The binder covers a strand-rich surface of a cold-shock protein from Pseudonocardiaceae. A tyrosine and two leucines offer nonpolar packing, an arginine and an aspartate offer charge, and a neighboring loop presents another arginine and accessible backbone.

Target sequence: MSTPPEQIPEHAAEQATVYRVADDGSVTVLRDDGLLVDADAAAVAEGGWRLLRPGQRVAVHRDGHGRVTAVRPPAG

Starting antibody Fv: VH: EVKLVESGGGLGQPGGSLRLSCATSGFTLNNYVMNWARQPPGKALEWLGFIMNTESSTTTEYSASVKGRFTISRDNSQGILYLQMNTLRAEDSATYYCARLGGLHLAYWGQGTSVTVSS VL: DVLMTQTPLSLPVSLGDQASISCRFSQSLLHKNSIILLEWYLQKSGQSPKLLIYKASDRFSGVPDRFSGSGSGTDFTLKISRVEAEDLGVYYCFQQSFYPYTFGGGTKLEIK

Co-folded model of the target and the binder:
């Protein structure tokens, strides 16, 4: 049974490494495939980080429209 | 083959300006974090800053030593990275390098261009 | 602010000696589920830096296995098991774990 084409499930978490933490609480991460992704402060806050700094391994979550919604600790 | 070539160095005056270029080839410049570093004669390497593009923004960052005086920019269609150096000081005398970040490390460096700011 | 100290400033050796270079920090580069963003570079006279080691211990492509990196917290070491003439030059550690990104002060590996 195929998934309906117009409904895209939330993408499986993208594995990445924090490259830059900005003063406003936003971050830029480098995905394992080499692409740079911004996450705003709200998306960072969803991960519950005490201190987020370059080198942190993270999972990037997006909504059905591709917007970054969370940067969380990686599963496992 | 990844290649980086700096140019535009030379003599500068205190308070003056110079613009350095880094010609790139063998990769799509827009996809990579690009860095500038310098080395005064007989001294240690110093990181100066970077420029990166993401899906949503262009971001630059600078070391405290050059923030507000130097600007990193690039022309992705020509594959050229720039360092605009304003308000030059004698302490800015150095060899300047561009470097490409890959896999969170700086594996590719240019050969450098020399800047001398007269005292 | 994180303090970064590279030692020694000068390391005189004979060819074939083991050499050891240290990079130390006032705060740990390691935290849970992180990559240690610590690199070692060699700069030979008149040349640009060459990457040797990244992630504290991973050798970059083409780097001989006589080079090894270790450390996981505040103290990091580059070792050269048997120094060859081509290894002479100035070594730098570089960190990207704390903003702003910084190079160590350098270690000149030279013949005594």
């Amino acid at each position: 049974m195929s998934t309906p084409p117009e409904q895209i499930p939330e993408h499986a978490a993208e594995q990445a490494t924090v490259y830059r933490v900005a003063d406003d609480g936003s971050v830029t991460v480098l995905r394992d495939d080499g692409l740079l992704v911004d996450a705003d402060a709200a998306a960072v806050a969803e991960g519950g980080w005490r201190l987020l700094r370059p080198g942190q391994r993270v999972a990037v979550h997006r909504d059905g429209h591709g917007r970054v919604t969370a940067v969380r600790p990686p599963a496992g | 083959e990844v290649k980086l070539v700096e140019s535009g160095g030379g003599l500068g005056q205190p308070g003056g300006s110079l613009r350095l270029s880094c010609a790139t080839s063998g990769f799509t410049l827009n996809n990579y974090v690009m860095n500038w570093a310098r080395q005064p004669p007989g001294k240690a390497l110093e990181w100066l800053g970077f420029i990166m593009n993401t899906e949503s923004s262009t971001t630059t960052e600078y070391s405290a030593s050059v923030k507000g005086r130097f600007t990193i920019s690039r022309d992705n269609s020509q594959g050229i990275l720039y360092l605009q150096m304003n308000t030059l000081r004698a302490e800015d005398s150095a060899t300047y390098y561009c470097a490409r970040l890959g896999g969170l490390h700086l594996a590719y460096w240019g050969q450098g261009t020399s800047v001398t700011v007269s005292s | 602010d994180v303090l970064m100290t590279q030692t020694p400033l000068s390391l005189p050796v004979s060819l074939g000696d083991q050499a050891s270079i240290s990079c130390r920090f006032s705060q740990s580069l390691l935290h849970k589920n992180s990559i240690i963003l610590l690199e070692w570079y060699l700069q030979k006279s008149g040349q640009s830096p060459k990457l040797l080691i990244y992630k504290a211990s991973d050798r970059f492509s083409g780097v001989p296995d006589r080079f090894s990196g270790s450390g996981s917290g505040t103290d990091f070491t580059l070792k050269i098991s048997r120094v060859e003439a081509e290894d002479l030059g100035v070594y730098y550690c570089f960190q990207q774990s704390f903003y702003p990104y910084t190079f160590g002060g350098g270690t000149k590996l030279e013949i005594k």

All structures and binding effects here are computed predictions, not measurements. Binder residues are marked heavy or light, and unmarked residues belong to the target. Numbering is sequential along each chain.

## Trial 1

Q: Suppose we put arginine in place of light Ser34, which grazes Gly55, Gln56 and Arg57. Is that an upgrade?

A: No, a large predicted downgrade. No reliable pose emerges, but a long, positive side chain may be unwelcome beside Arg57.

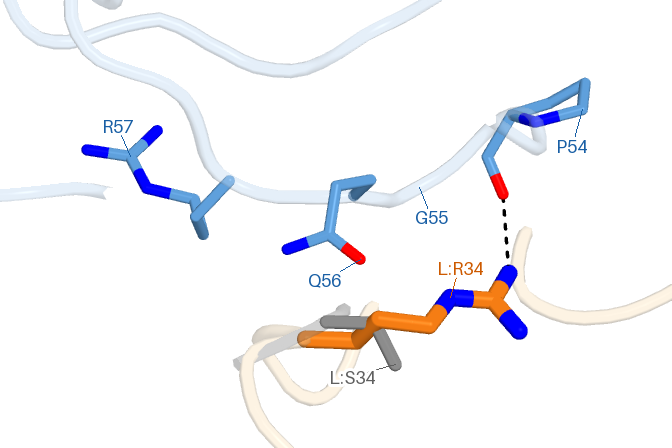
Arginine in place of light Ser34, with the old side chain gray, the new one orange, and target Gly55, Gln56 and Arg57 blue. Throughout, dashed lines are the polar contacts of just the one model drawn; some don't hold up in repeat predictions, and the text doesn't count them.

## Trial 2

Q: Give me a call on aspartate in place of light His31, which hydrogen-bonds to and lies against Arg53 and Gln56: keep, cut, or indifferent?

A: Cut; predicted binding worsens. The new contacts are uncertain, though a charge complementary to Arg53 apparently cannot replace the ring.

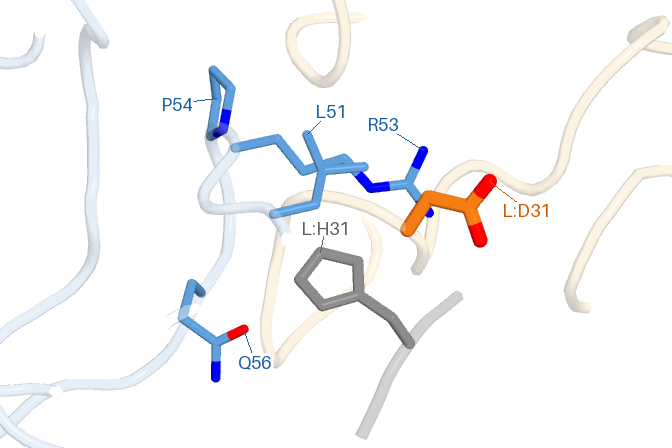
Aspartate in place of light His31, overlaid on the earlier pose beside Arg53 and Gln56.

## Trial 3

Q: With proline in place of heavy Leu104, which nestles against Thr17, Tyr19 and Leu30, how well does the antibody bind?

A: Probably far less well, and the prediction settles on no clear pose. Proline likely sacrifices nonpolar packing and constrains CDR-H3.

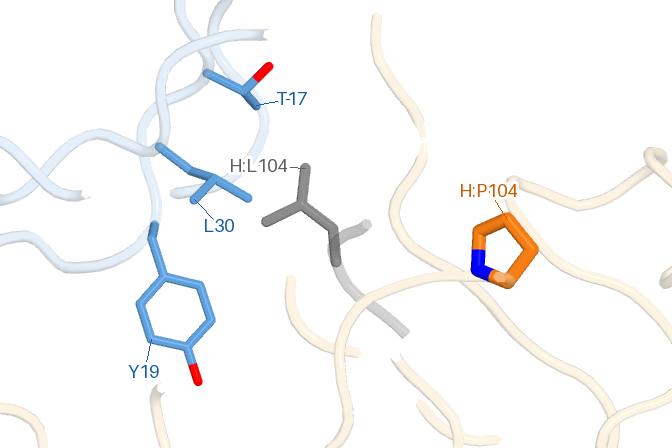
Proline in place of heavy Leu104, overlaid on the earlier pose beside Thr17, Tyr19 and Leu30.

## Trial 4

Q: Phenylalanine goes in place of light Tyr101, which touches Tyr19 and hydrogen-bonds to its backbone. Does association become less stable?

A: Yes, computed stability falls, and the pose is uncertain. Only the hydroxyl is removed, suggesting that its hydrogen bond matters in this design.

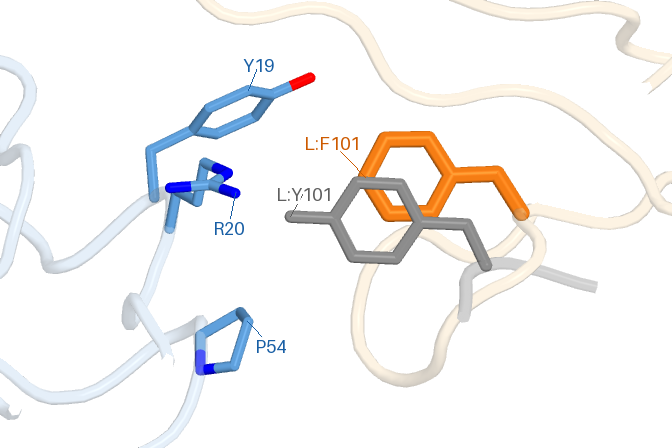
Phenylalanine in place of light Tyr101, near Tyr19, Arg20 and Pro54.

## Trial 5

Q: Suppose phenylalanine goes in place of light Leu37, which rests on Pro54 and Gly55. Is that an upgrade?

A: No, a steep predicted downgrade, without a dependable pose. The ring may be too bulky against the target's loop.

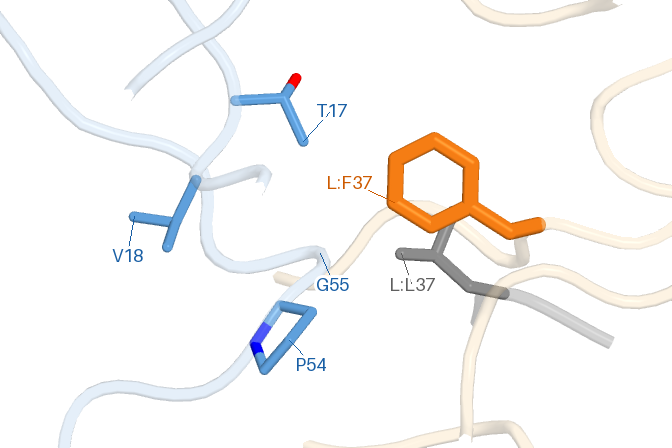
Phenylalanine in place of light Leu37, near Thr17, Pro54 and Gly55.

## Trial 6

Q: Isoleucine in place of light Leu37 alters the same contact with Pro54 and Gly55. Keep, cut, or indifferent?

A: Cut; modelled binding worsens, though less than with phenylalanine. The pose is unresolved, but isoleucine matches leucine in size, so shape probably matters too.

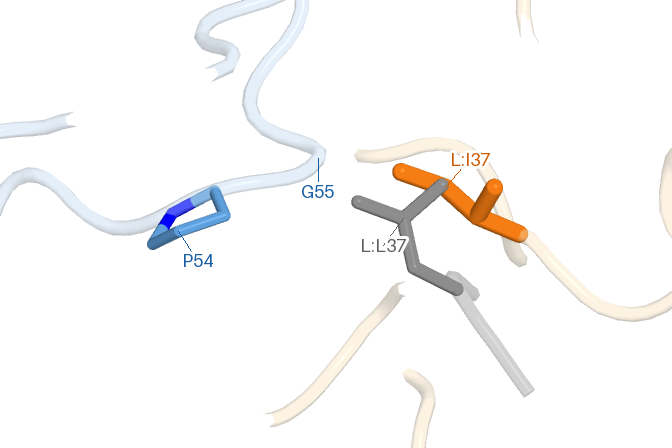
Isoleucine in place of light Leu37, near Pro54 and Gly55.

## Trial 7

Q: Take asparagine in place of heavy Thr54, tyrosine in place of light His31, and glutamine in place of light Asn33. The threonine touches Leu36 and hydrogen-bonds to Asp38, the histidine engages Arg53 and Gln56, and light Asn33 bonds through its backbone to Gln56 and Arg57. How well does this variant bind?

A: Far less well than the running best, by prediction. With no trustworthy pose and simultaneous edits, the blame cannot be assigned.

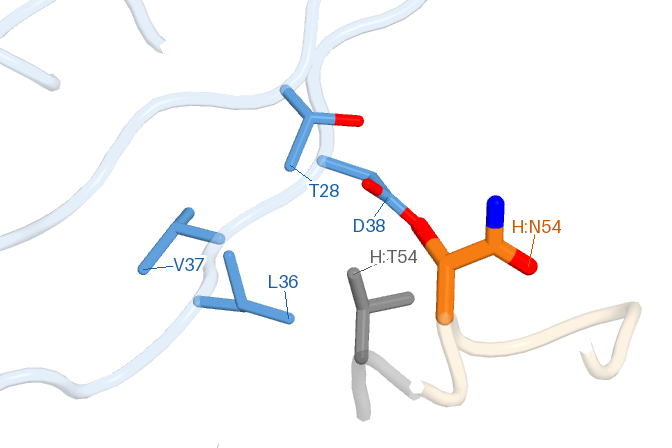
Asparagine in place of heavy Thr54, near Leu36, Val37 and Asp38.

## Trial 8

Q: Does phenylalanine in place of light His31, a hydrogen-bonding partner of Arg53 and Gln56, make association less stable?

A: No, predicted association becomes more stable, and this becomes the running best. Phenylalanine lies against Arg53, Gly55 and Gln56. Its nonpolar face seems worth more here than histidine's hydrogen bonds.

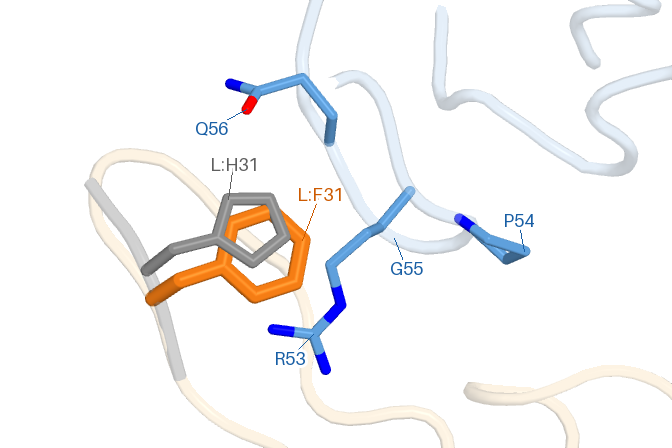
Phenylalanine in place of light His31, near Arg53, Gly55 and Gln56.

## Trial 9

Q: Suppose we put tryptophan in place of heavy Met52, which contacts Tyr19, Thr28 and Leu36. Is that an upgrade?

A: No, a large computed downgrade. Tryptophan keeps those contacts and reaches Arg20, but heavy Thr54 loses its packing against Leu36. The double ring may crowd CDR-H2.

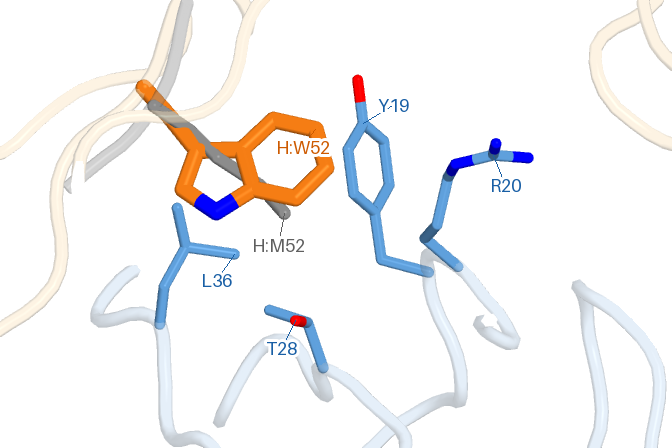
Tryptophan in place of heavy Met52, near Tyr19, Arg20, Thr28 and Leu36.

## Trial 10

Q: What is the call on leucine in place of light Asn33, whose backbone hydrogen-bonds to Gln56 and Arg57: keep, cut, or indifferent?

A: Cut; predicted binding worsens sharply, leaving no clear pose. Leucine has the same backbone groups, so asparagine may support the loop shape that positions them.

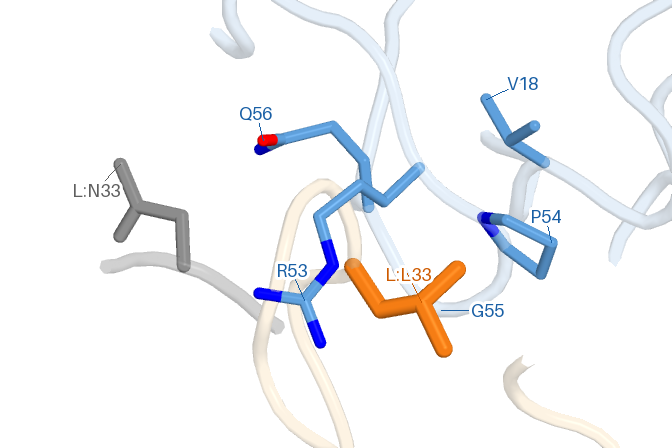
Leucine in place of light Asn33, overlaid on the earlier pose beside Gly55 and Gln56.

## Trial 11

Q: Take histidine in place of heavy Tyr32, phenylalanine in place of heavy Met52, and asparagine in place of heavy Leu101. The tyrosine has no steady target contact, the methionine touches Tyr19, Thr28 and Leu36, and the leucine rests on Tyr19. How well does this variant bind?

A: It is predicted to bind better, and all three edits join the running best. Phenylalanine adds packing against Arg20, asparagine hydrogen-bonds to Tyr19, and histidine makes no lasting contact. Light Ile35 gains packing against Gly55, while heavy Val33 leaves Leu36, and hydrogen bonds from light Ser28 to Arg53 and light Tyr101 to Tyr19 disappear. A better fit around Tyr19 is plausible, but no edit earns individual credit.

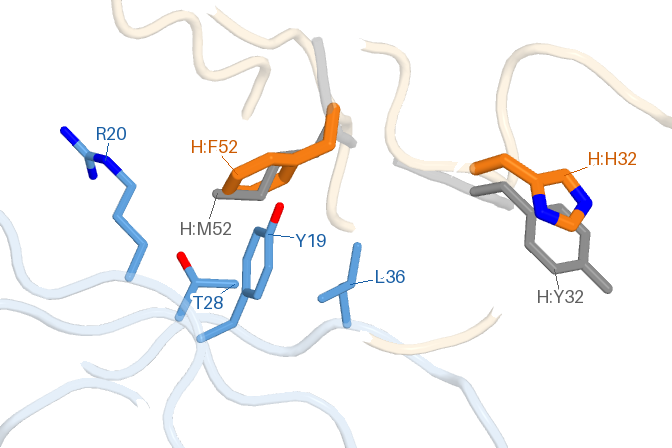
Phenylalanine in place of heavy Met52 and histidine in place of heavy Tyr32, with Tyr19, Arg20, Thr28 and Leu36.

## Trial 12

Q: Does aspartate in place of light Phe31, now resting on Arg53, destabilize the association?

A: Yes, modelled stability drops. Aspartate forms a salt bridge with Arg53, and heavy Glu55 gains contacts with Leu36, Val37 and Arg62, while light Ile35 loses its Gly55 packing. The charge pair probably cannot repay the lost ring and the cost of shedding water.

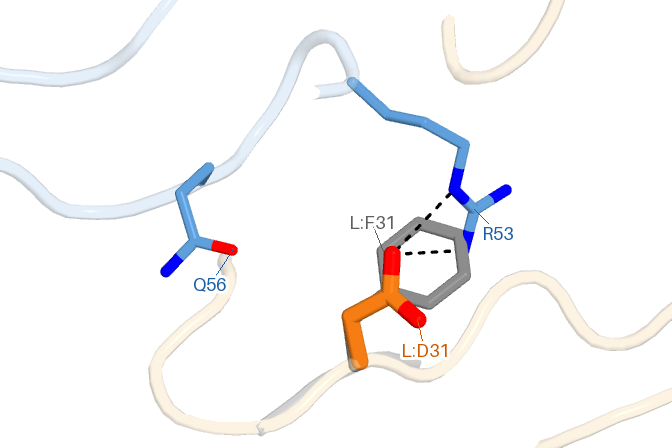
Aspartate in place of light Phe31, near Arg53 and Gln56.

## Trial 13

Q: Suppose histidine goes in place of light Ile35, which touches Thr17, Gly55 and Arg57 and bonds backbone to backbone with Gly55. Is that an upgrade?

A: No, more of a wash in the prediction, so isoleucine stays. Histidine retains everything except the Gly55 packing, suggesting that the backbone bond matters more than side-chain identity.

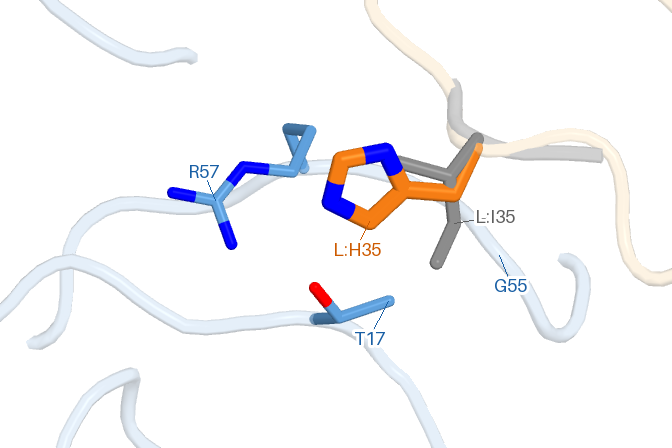
Histidine in place of light Ile35, near Thr17, Gly55 and Arg57.

## Trial 14

Q: Consider histidine in place of heavy Asn101, which hydrogen-bonds to Tyr19, plus tyrosines in place of light Phe31 and light Phe98, both lying against Arg53. Keep, cut, or indifferent?

A: Cut; computed binding worsens greatly. Those contacts persist, and light Tyr31 adds Gln56 packing and hydrogen bonds to the backbone of Arg53 and Pro54. However, packing is lost between heavy Phe50 and Arg20 and between light Ile35 and Gly55. These contacts neither explain so large a drop nor single out an edit.

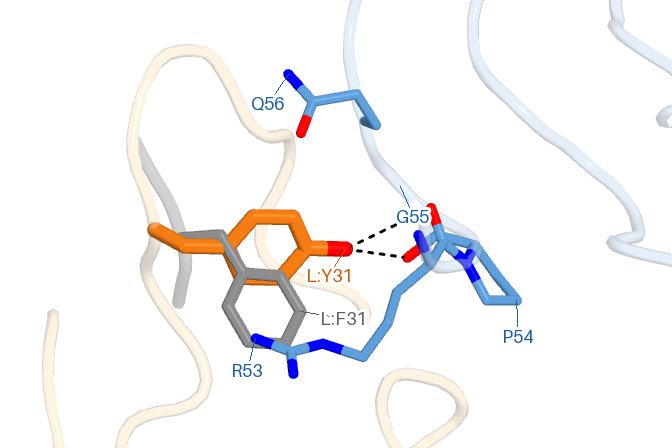
Tyrosine in place of light Phe31, near Arg53, Pro54 and Gln56.

## Trial 15

Q: With leucine in place of heavy Gly103, which just brushes Leu30, how well does the antibody bind?

A: About as well as before, by prediction, so glycine stays. Leucine meets Leu30, light Ser28 regains its Arg53 bond, light Phe31 reaches Gly55, and light Asn33 touches Pro74. Losing glycine's backbone freedom may offset these gains.

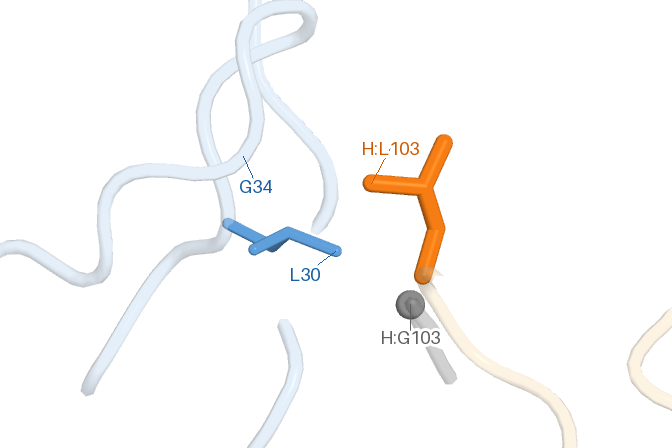
Leucine in place of heavy Gly103, near Leu30 and Gly34.

## Trial 16

Q: Does serine in place of light Leu30, which has no lasting target contact, make association less stable?

A: No, predicted stability rises, and the edit joins the running best. Serine also stays off the target, while packing against Gly55 passes from light Ile35 to light Phe31. CDR-L1 may settle differently, but the contacts leave the gain unexplained.

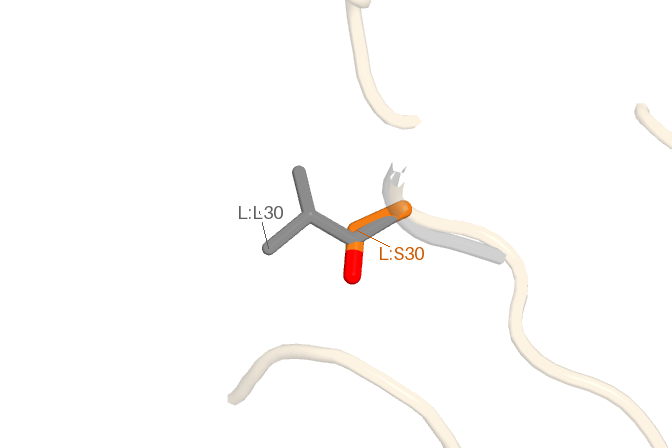
Serine in place of light Leu30, with no target residue close enough to draw.

## Trial 17

Q: Suppose glutamine goes in place of heavy His105, which lacks a steady target partner. Is that an upgrade?

A: No, a predicted wash, and histidine stays. Glutamine finds no partner either, which likely explains the indifference.

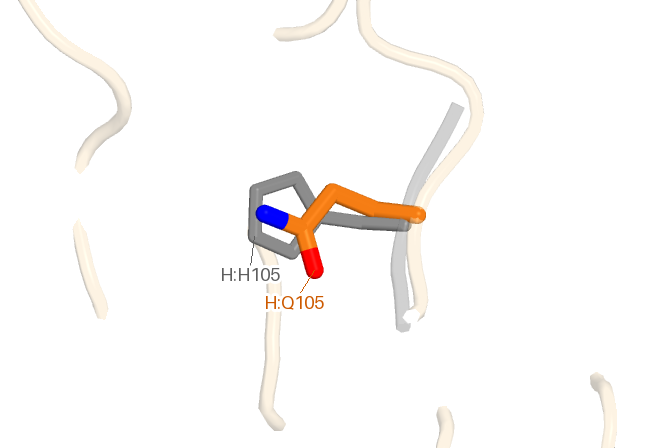
Glutamine in place of heavy His105, with no target residue close enough to draw.

## Trial 18

Q: Give me a call on serine in place of heavy Asn53, which skims Leu36: keep, cut, or indifferent?

A: Indifferent; expected binding is flat, and asparagine stays. Serine meets Leu36 just as lightly, so neither side chain seems to contribute much.

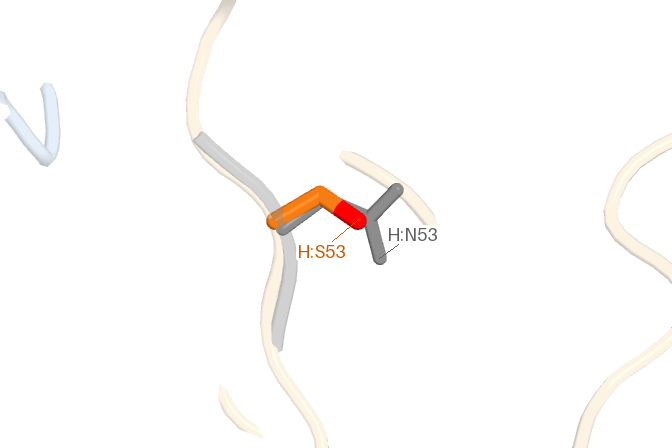
Serine in place of heavy Asn53, with no target residue close enough to draw.

## What the predictions favor

The overall best is the design from trial 16, predicted to bind far better than the start. It carries heavy His32, heavy Phe52, heavy Asn101, light Ser30 and light Phe31.

Final sequence: VH: EVKLVESGGGLGQPGGSLRLSCATSGFTLNNHVMNWARQPPGKALEWLGFIFNTESSTTTEYSASVKGRFTISRDNSQGILYLQMNTLRAEDSATYYCARNGGLHLAYWGQGTSVTVSS VL: DVLMTQTPLSLPVSLGDQASISCRFSQSLSFKNSIILLEWYLQKSGQSPKLLIYKASDRFSGVPDRFSGSGSGTDFTLKISRVEAEDLGVYYCFQQSFYPYTFGGGTKLEIK

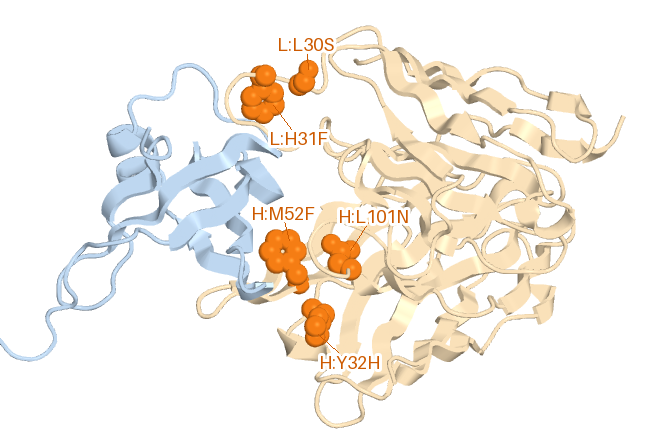
The final complex, with the target pale blue, the binder pale orange, and changed side chains as orange spheres.

The predictions favor surrounding Tyr19 with nonpolar side chains: heavy Val33, heavy Phe50, heavy Phe52 and heavy Leu104. Heavy Asn101 adds a hydrogen bond, though it and heavy Phe52 are supported only as part of a combined change. The target's charges meet polar partners, with heavy Thr54, heavy Ser56 and heavy Ser57 bonding to Asp38, and heavy Glu61 pairing with Arg20.

From Arg53 to Arg57, the favored design sets light Phe31 and light Phe98 against Arg53, fits light Leu37 over Pro54 and Gly55, and makes backbone hydrogen bonds from CDR-L1. Within that loop, the predictions prefer serine at light 30 and light 34 and asparagine at light 33, while light 35 accepts isoleucine or histidine.

They disfavor tryptophan at heavy 52, proline at heavy 104, aspartate at light 31, leucine at light 33, arginine at light 34, phenylalanine or isoleucine at light 37 and, at least in the starting design, phenylalanine at light 101. Added contacts alone do not ensure better predicted binding; fit and loop shape appear to matter more.